Designing a nanobody against H/ACA ribonucleoprotein complex subunit 2

Our target is the eukaryotic H/ACA ribonucleoprotein complex subunit 2: MGTEIVVNPKAYPLPDAQLTITILDLIQQAANYKQLKKSANEATKTLNRGISEFVVMAADIESLEILLHLPLLAEDKNVPYVFVPSKQALGRACGVTRSVIACSVTSIEGS

Our starting nanobody, numbered sequentially rather than by an antibody scheme, is: EVQLVESGGGVVQPGGSLRLSCAASGFTISTYIMYWYRQAAGIERELIASILRRGSTFYVDSVKGRFTISRDNSENTMYLQMNSLRAEDTGLYYCAALNANPGVTQADQKLYWGQGTLVTVSS

Predicted structure:
């Protein structure tokens, strides 16, 4: 069986490697400013509260279905979102030692 | 078509200031995630500042407190105010834009780049 991770077509959009690096760099900046929520539940809350600026999800989870409400909610709220290929890389960008399956960059105040 | 044109680079003394501009066309600047990158000779491009759709701004530590990213939506232009410049700030400065908005296709979700503007800090 090995370590085969098949990209689920519902993990869309999934940017290329260069764009992924840029997205993870942004996440790290947001984490350093403490403007980042680091779970699917917290990301959902930020979208519902209208304070989410950008949502990032990991594509390599075993049950992607647990995240699929986030693209729909982000579309409803007109909030940008993307997937990245690795939950471990997303965790490192978030500044934690565990994997992160979803995160949300938050605004500090309304504009 | 999406285009980004940087201007404002030049030669300055250490401790000096410059203001870079990034004029955008083909999209409304407040609807994309906007970035400034810099590239010193022989080194990969470094993300130095970001401004998100609702105006949140982020900086890397090396420029924090010295550089300010901003935008003027009426002029569709992003700026980088660079103060207290140092020799290590020398490089080619690029603006970049990302469309990650809902409904964008994967083919259209890409990072758009300007041509760059050169900043040289030397005594």
């Amino acid at each position: 069986m090995g370590t085969e991770i098949v990209v689920n077509p519902k993990a869309y959009p999934l940017p290329d490697a260069q764009l992924t690096i840029t997205i993870l760099d942004l996440i790290q900046q947001a984490a350093n400013y403490k403007q980042l929520k680091k779970s699917a539940n917290e990301a959902t809350k930020t979208l519902n509260r209208g304070i989410s600026e950008f949502v990032v999800m990991a594509a390599d989870i075993e049950s992607l279905e647990i995240l699929l409400h986030l693209p729909l909610l982000a579309e409803d709220k007109n909030v940008p979102y993307v997937f990245v290929p690795s939950k471990q890389a997303l965790g490192r960008a978030c500044g934690v030692t565990r994997s992160v399956i979803a995160c949300s960059v938050t605004s500090i105040e309304g504009s | 078509e999406v285009q980004l044109v940087e201007s404002g680079g030049g030669v300055v003394q250490p401790g000096g200031s410059l203001r870079l501009s990034c004029a955008a066309s083909g999209f409304t600047i407040s609807t994309y995630i906007m970035y400034w990158y810099r590239q010193a000779a022989g080194i990969e491009r470094e993300l130095i500042a970001s401004i998100l759709r609702r105006g949140s701004t982020f900086y890397v530590d090396s420029v924090k407190g010295r550089f300010t990213i901003s935008r003027d939506n009426s002029e569709n232009t992003m700026y980088l105010q660079m103060n207290s410049l140092r020799a290590e700030d020398t490089g080619l400065y690029y603006c970049a834009a990302l469309n990650a908005n809902p409904g964008v296709t994967q083919a259209d979700q890409k990072l758009y780049w300007g041509q760059g503007t050169l900043v040289t800090v030397s005594s």

Every structure and outcome here is a computed prediction, untested by experiment.

Upon p.Gln106Val, in the binder's CDR3, the complex is predicted to form more readily. Glutamine hydrogen-bonds with target Tyr12 and Leu14, whereas valine gives up those bonds and rests against target Pro13. We can infer that this loop suits a nonpolar partner. This candidate becomes the reference, the design we edit and compare against.

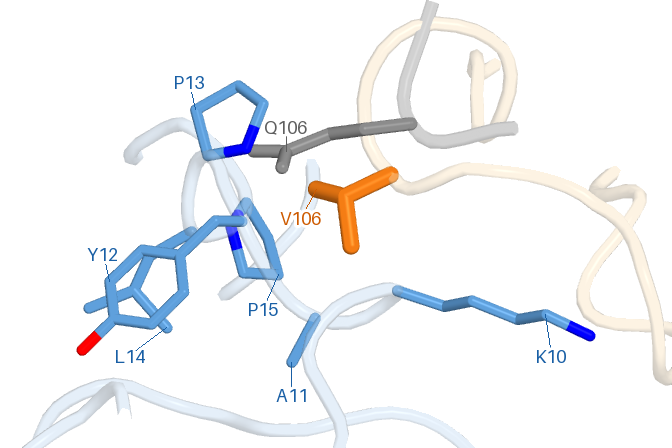
Here is p.Gln106Val, with the old side chain gray, the new one orange, and target residues, including Tyr12, Pro13 and Leu14, blue. Dashes in these pictures mark polar contacts in a single prediction; the text counts only contacts that most of the models share.

Carrying p.Arg53Ser and p.Ser56Phe in CDR2, the nanobody is expected to bind about as before. Hydrogen bonds from these positions to target Asn78 and Glu53 disappear. Perhaps in compensation, the phenylalanine meets target Ser107 and binder Arg54 forms a salt bridge with target Glu53. The reference stays.

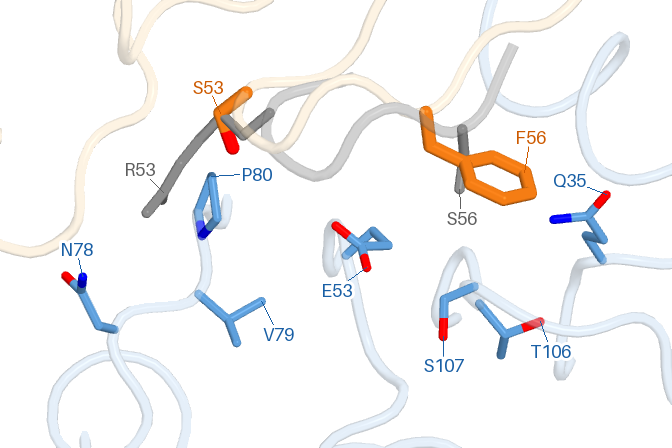
We see p.Arg53Ser and p.Ser56Phe with target Glu53, Asn78, Pro80 and Ser107.

The p.Tyr35Arg candidate, edited in CDR1, is modelled as a far worse binder than the reference. Tyrosine lies against target Thr22 and Leu26, where a charge may be hard to bury. That is only an inference, since the edited nanobody cannot be placed reliably. We discard it.

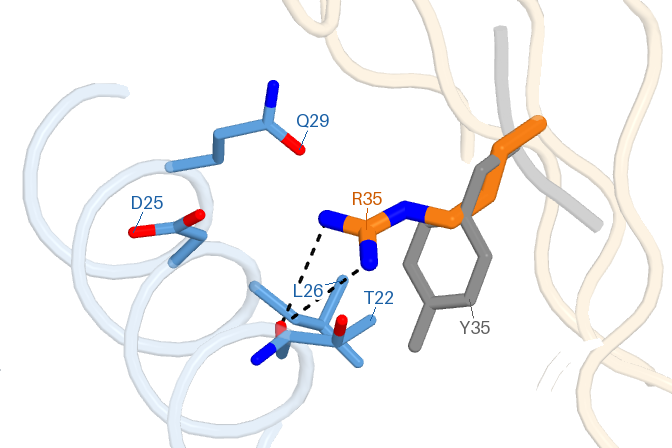
The p.Tyr35Arg site appears with target Thr22, Asp25, Leu26 and Gln29.

Combining p.Asn101Thr and p.Pro102Val in CDR3 yields a binder predicted to grip about as firmly as the reference. Binder position 101 hardly engages either way. Valine preserves proline's contacts with target Glu75, Asn78 and Val79 and adds Pro80, plausibly because it too is compact and nonpolar. Neither edit is kept.

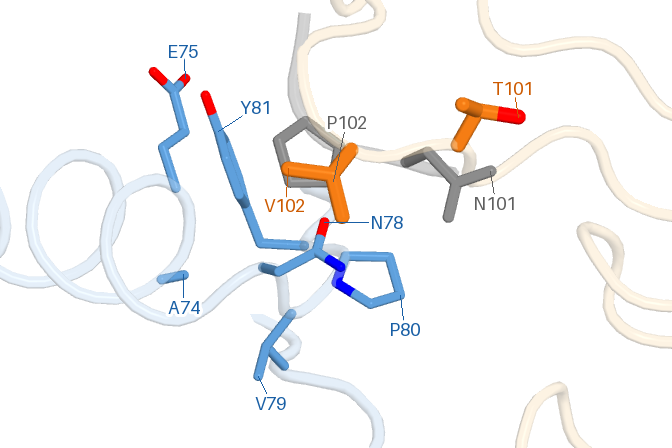
Here are p.Asn101Thr and p.Pro102Val with target Glu75, Asn78, Val79 and Pro80.

Predicted affinity following p.Ser56Ala and p.Phe58Gln in CDR2 turns out far lower. In the reference, the serine hydrogen-bonds to target Glu53, and the phenylalanine nestles among target Leu26, Gln29, Ala30, Tyr33, Gln35 and Val105. Losing that ring could be costly, but we have no dependable structure and cannot separate the edits. Both go.

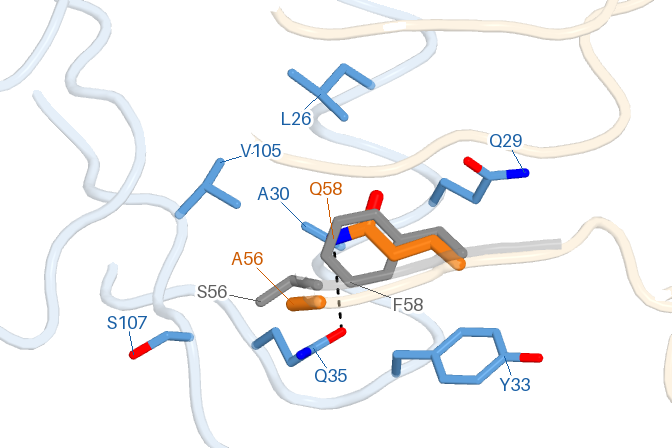
The p.Ser56Ala and p.Phe58Gln sites appear with target Leu26, Tyr33 and Val105.

Upon p.Val106Gln and p.Ala107Ser in CDR3, the modelled complex forms less readily, so we keep the reference. Glutamine recovers its bonds to target Tyr12 and Leu14, while serine loses alanine's faint touch on target Pro13. This agrees with our first candidate: extra hydrogen bonds need not help, possibly because polar groups must shed water to make them.

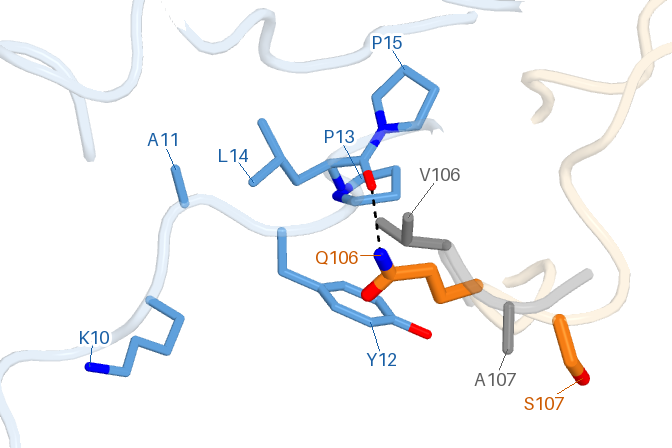
We see p.Val106Gln and p.Ala107Ser with target Tyr12, Pro13 and Leu14.

With p.Phe58Gly in CDR2 and p.Val104Trp in CDR3, the nanobody is predicted to bind far less readily. Glycine removes the ring beside target Tyr33, while tryptophan adds bulk where valine has no stable contact. No trustworthy arrangement emerges, so the missing ring is again only a suspect. We drop both.

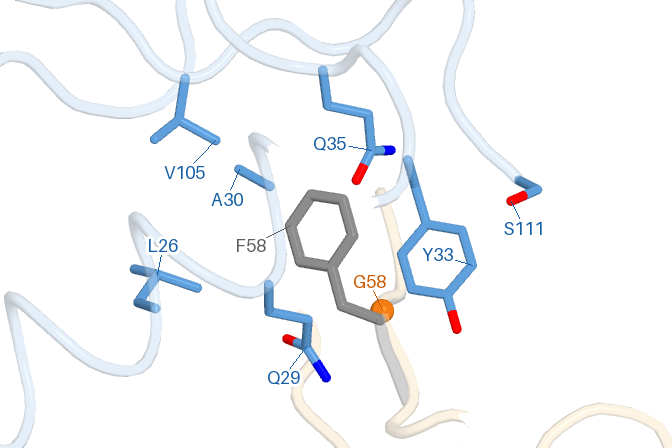
The p.Phe58Gly site appears with target Gln29, Ala30, Tyr33 and Val105.

The candidate with p.Arg53Lys in CDR2 and p.Asn101Gly in CDR3 is computed to be about as good a binder as the reference, which stays. Lysine keeps arginine's contact with target Pro80 but loses the bond to target Asn78, suggesting that bond is dispensable. Glycine, like asparagine, merely grazes that proline.

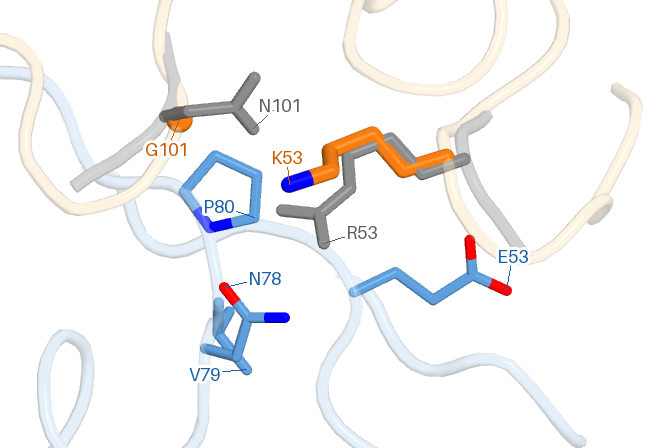
Here are p.Arg53Lys and p.Asn101Gly with target Asn78 and Pro80.

Pairing p.Ser50Met with p.Arg53Asn in CDR2 yields a binder expected to grip far less firmly. Methionine trades serine's hydrogen bond to target Gln29 for packing against target Leu26 and Gln29, and asparagine largely loses arginine's contacts. Binder Leu47 and Phe58 lose some contact with that same helix, which suggests crowding, though neither edit is isolated. We keep neither.

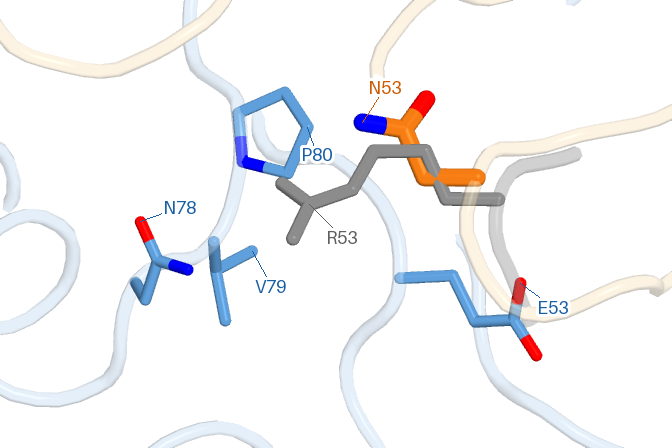
We see p.Arg53Asn with target Glu53, Asn78 and Pro80.

Computed affinity following p.Pro102Asn in CDR3 turns out far lower, and the edit is dropped. Of proline's target partners Glu75, Asn78 and Val79, only Asn78 remains, and binder Ala100 loses its backbone bond to target Tyr81. A flexible, polar residue seems to fit this patch poorly.

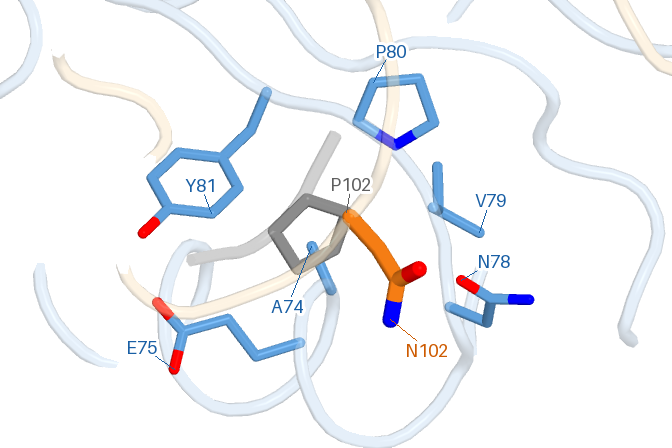
Here is p.Pro102Asn with target Glu75, Asn78, Val79 and Tyr81.

Upon p.Pro102Val and p.Gln109Tyr in CDR3, the complex is predicted to form far less readily. Valine retains proline's contacts, and tyrosine presses on target Leu19 and Val82, which glutamine only skims. However, binder Tyr37 loses target Thr22 and Asp25. Since valine was tolerated earlier, we might suspect the new ring's bulk, but that was a different pairing. The reference stands.

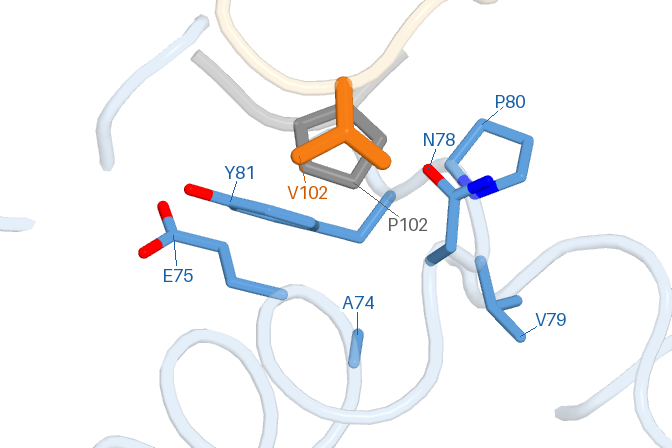
We see p.Pro102Val with target Glu75, Asn78 and Val79.

Carrying p.Ser56Asp in CDR2, the nanobody is modelled to bind much as before. Aspartate exchanges serine's bond to target Glu53 for bonds to target Gln35, Ser111 and the Ile108 backbone. Meanwhile binder Ala100 loses its bond to target Tyr81, so gains and losses may cancel. We retain serine.

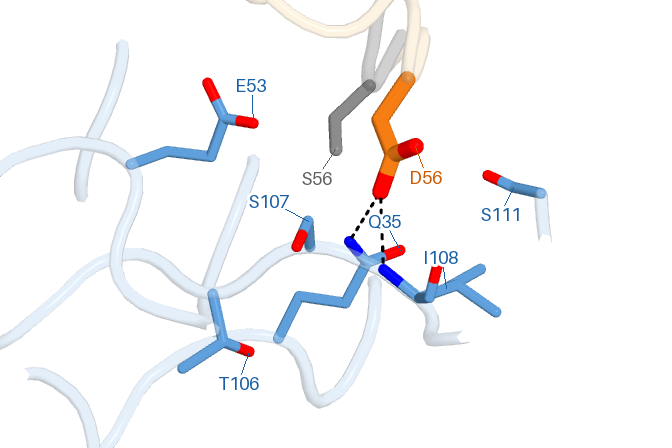
Here is p.Ser56Asp with target Gln35, Glu53, Ile108 and Ser111.

The candidate with p.Ile33Trp in CDR1 and p.Tyr59Asn in CDR2 is predicted to be a far worse binder. Tryptophan keeps isoleucine's contact with target Phe54 but swaps target Leu26 for Pro80, while asparagine adds a hydrogen bond to target Tyr33. Binder Tyr35 and Tyr37 lose helix contacts. The larger ring may shift the interface, but either edit could be responsible, and both go.

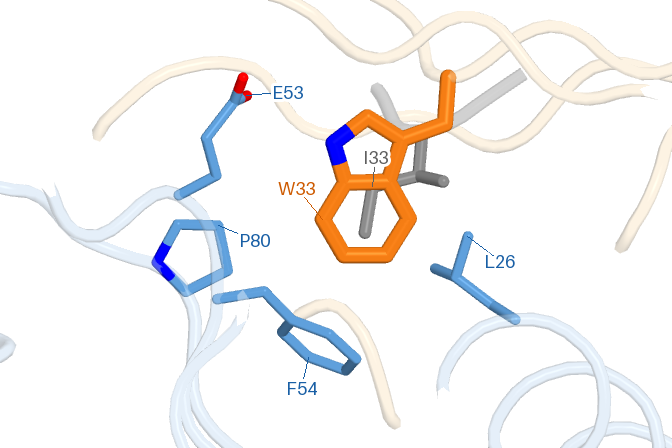
We see p.Ile33Trp with target Leu26, Phe54 and Pro80.

Combining p.Leu52Phe in CDR2 with p.Gln109Lys in CDR3 yields a binder predicted to grip more firmly. Phenylalanine keeps leucine's contacts with target Leu26, Glu53 and Val105 and also reaches target Phe54, an aromatic partner. Lysine hydrogen-bonds to the backbone of target Tyr81, a residue glutamine only brushes. Either gain might outweigh binder Tyr37 losing its helix contacts. This becomes the reference.

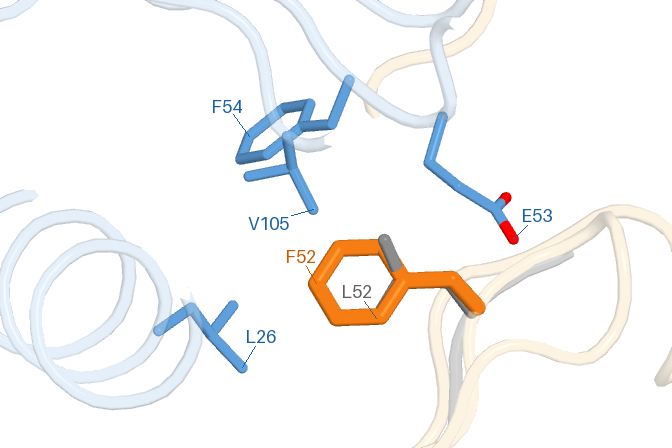
Here is p.Leu52Phe with target Leu26, Glu53, Phe54 and Val105.

Modelled affinity following p.Pro102His and p.Lys110Tyr in CDR3 turns out far lower. Histidine leaves target Asn78 and Val79 for Tyr81, while tyrosine, replacing a scarcely engaged lysine, reaches target Pro13, Pro15 and Leu19. Binder Gly103 and Lys109 lose their hydrogen bonds to the target, suggesting a displaced loop. We discard the pair.

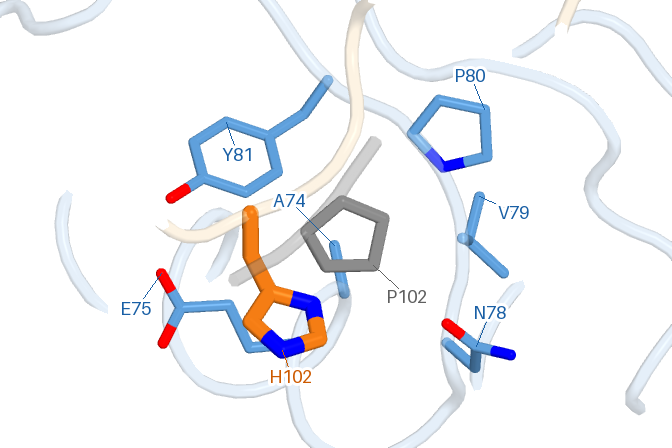
We see p.Pro102His with target Glu75, Asn78, Val79 and Tyr81.

Upon p.Ala107Ser alone, in CDR3, the complex is expected to form about as readily, and the reference stays. The position gives up only a glancing contact with target Pro13. This suggests that glutamine caused the earlier setback when this edit accompanied p.Val106Gln.

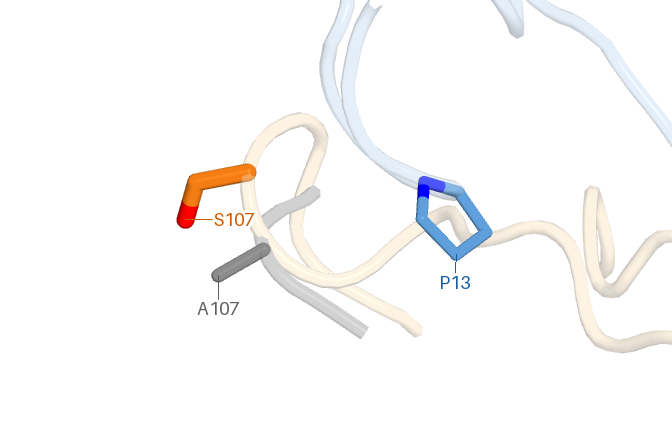
Here is p.Ala107Ser with target Pro13.

With p.Tyr35Leu in CDR1 and p.Val106Leu in CDR3, the nanobody is predicted to bind more readily. Binder position 35 switches from target Thr22 to Leu26, and position 106 moves from target Tyr12 and Pro13 to Ala11, Tyr12 and Phe83. Both leucines find hydrophobic company, which may explain the gain, though we cannot divide the credit. We keep both.

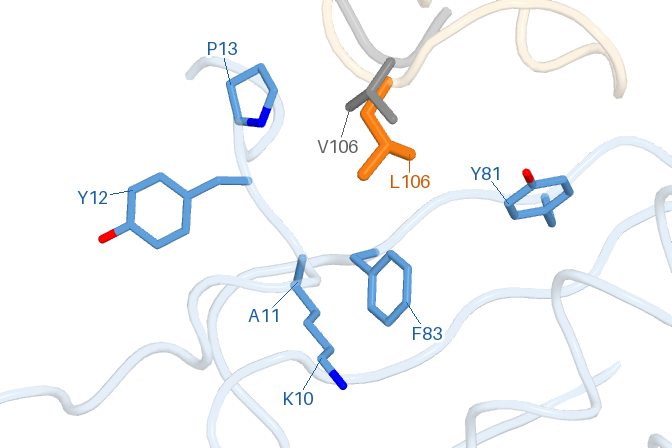
We see p.Val106Leu with target Ala11, Tyr12, Pro13 and Phe83.

That candidate is our best overall, carrying p.Tyr35Leu, p.Leu52Phe, p.Gln106Leu and p.Gln109Lys. Its interface is confidently modelled, and it is predicted to bind far better than the start: EVQLVESGGGVVQPGGSLRLSCAASGFTISTYIMLWYRQAAGIERELIASIFRRGSTFYVDSVKGRFTISRDNSENTMYLQMNSLRAEDTGLYYCAALNANPGVTLADKKLYWGQGTLVTVSS

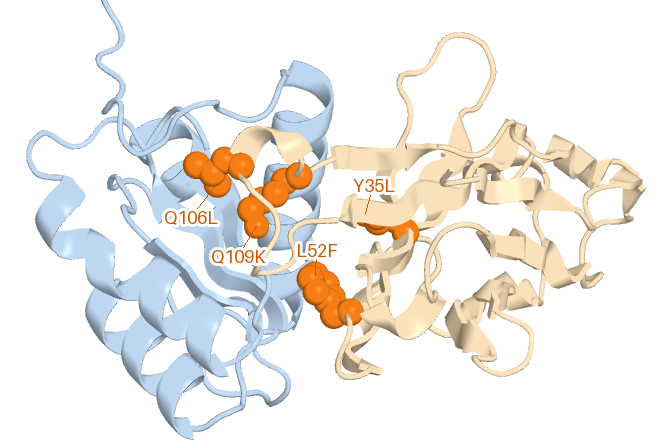
The whole complex shows the target in pale blue, the binder in pale orange, and side chains changed from the start as orange spheres.

So what does this target want? The predictions favor hydrophobic cover over target Leu26, Phe54 and Val105, supplied by binder Ile33, Leu35 and Phe52, with the ring of binder Phe58 beside target Tyr33. They also favor an aliphatic residue at binder position 106, facing the target's Tyr12 loop, and a compact nonpolar one at 102, where proline is safest.

Around that packing, the favored model has hydrogen bonds from binder Tyr37 and Ser50 to the target helix, from CDR2 to target Glu53, and from binder Ala100 and Lys109 to the backbone of target Tyr81. Binder positions 53, 56, 101 and 107 tolerate some variation.

The predictions argue against arginine at binder position 35 and asparagine at 102. Less certainly, because the edits come paired, they discourage removing binder Phe58 or introducing Trp33, Met50, His102 or Tyr109. Overall, they favor well-fitted nonpolar side chains over simply adding bulk or hydrogen bonds.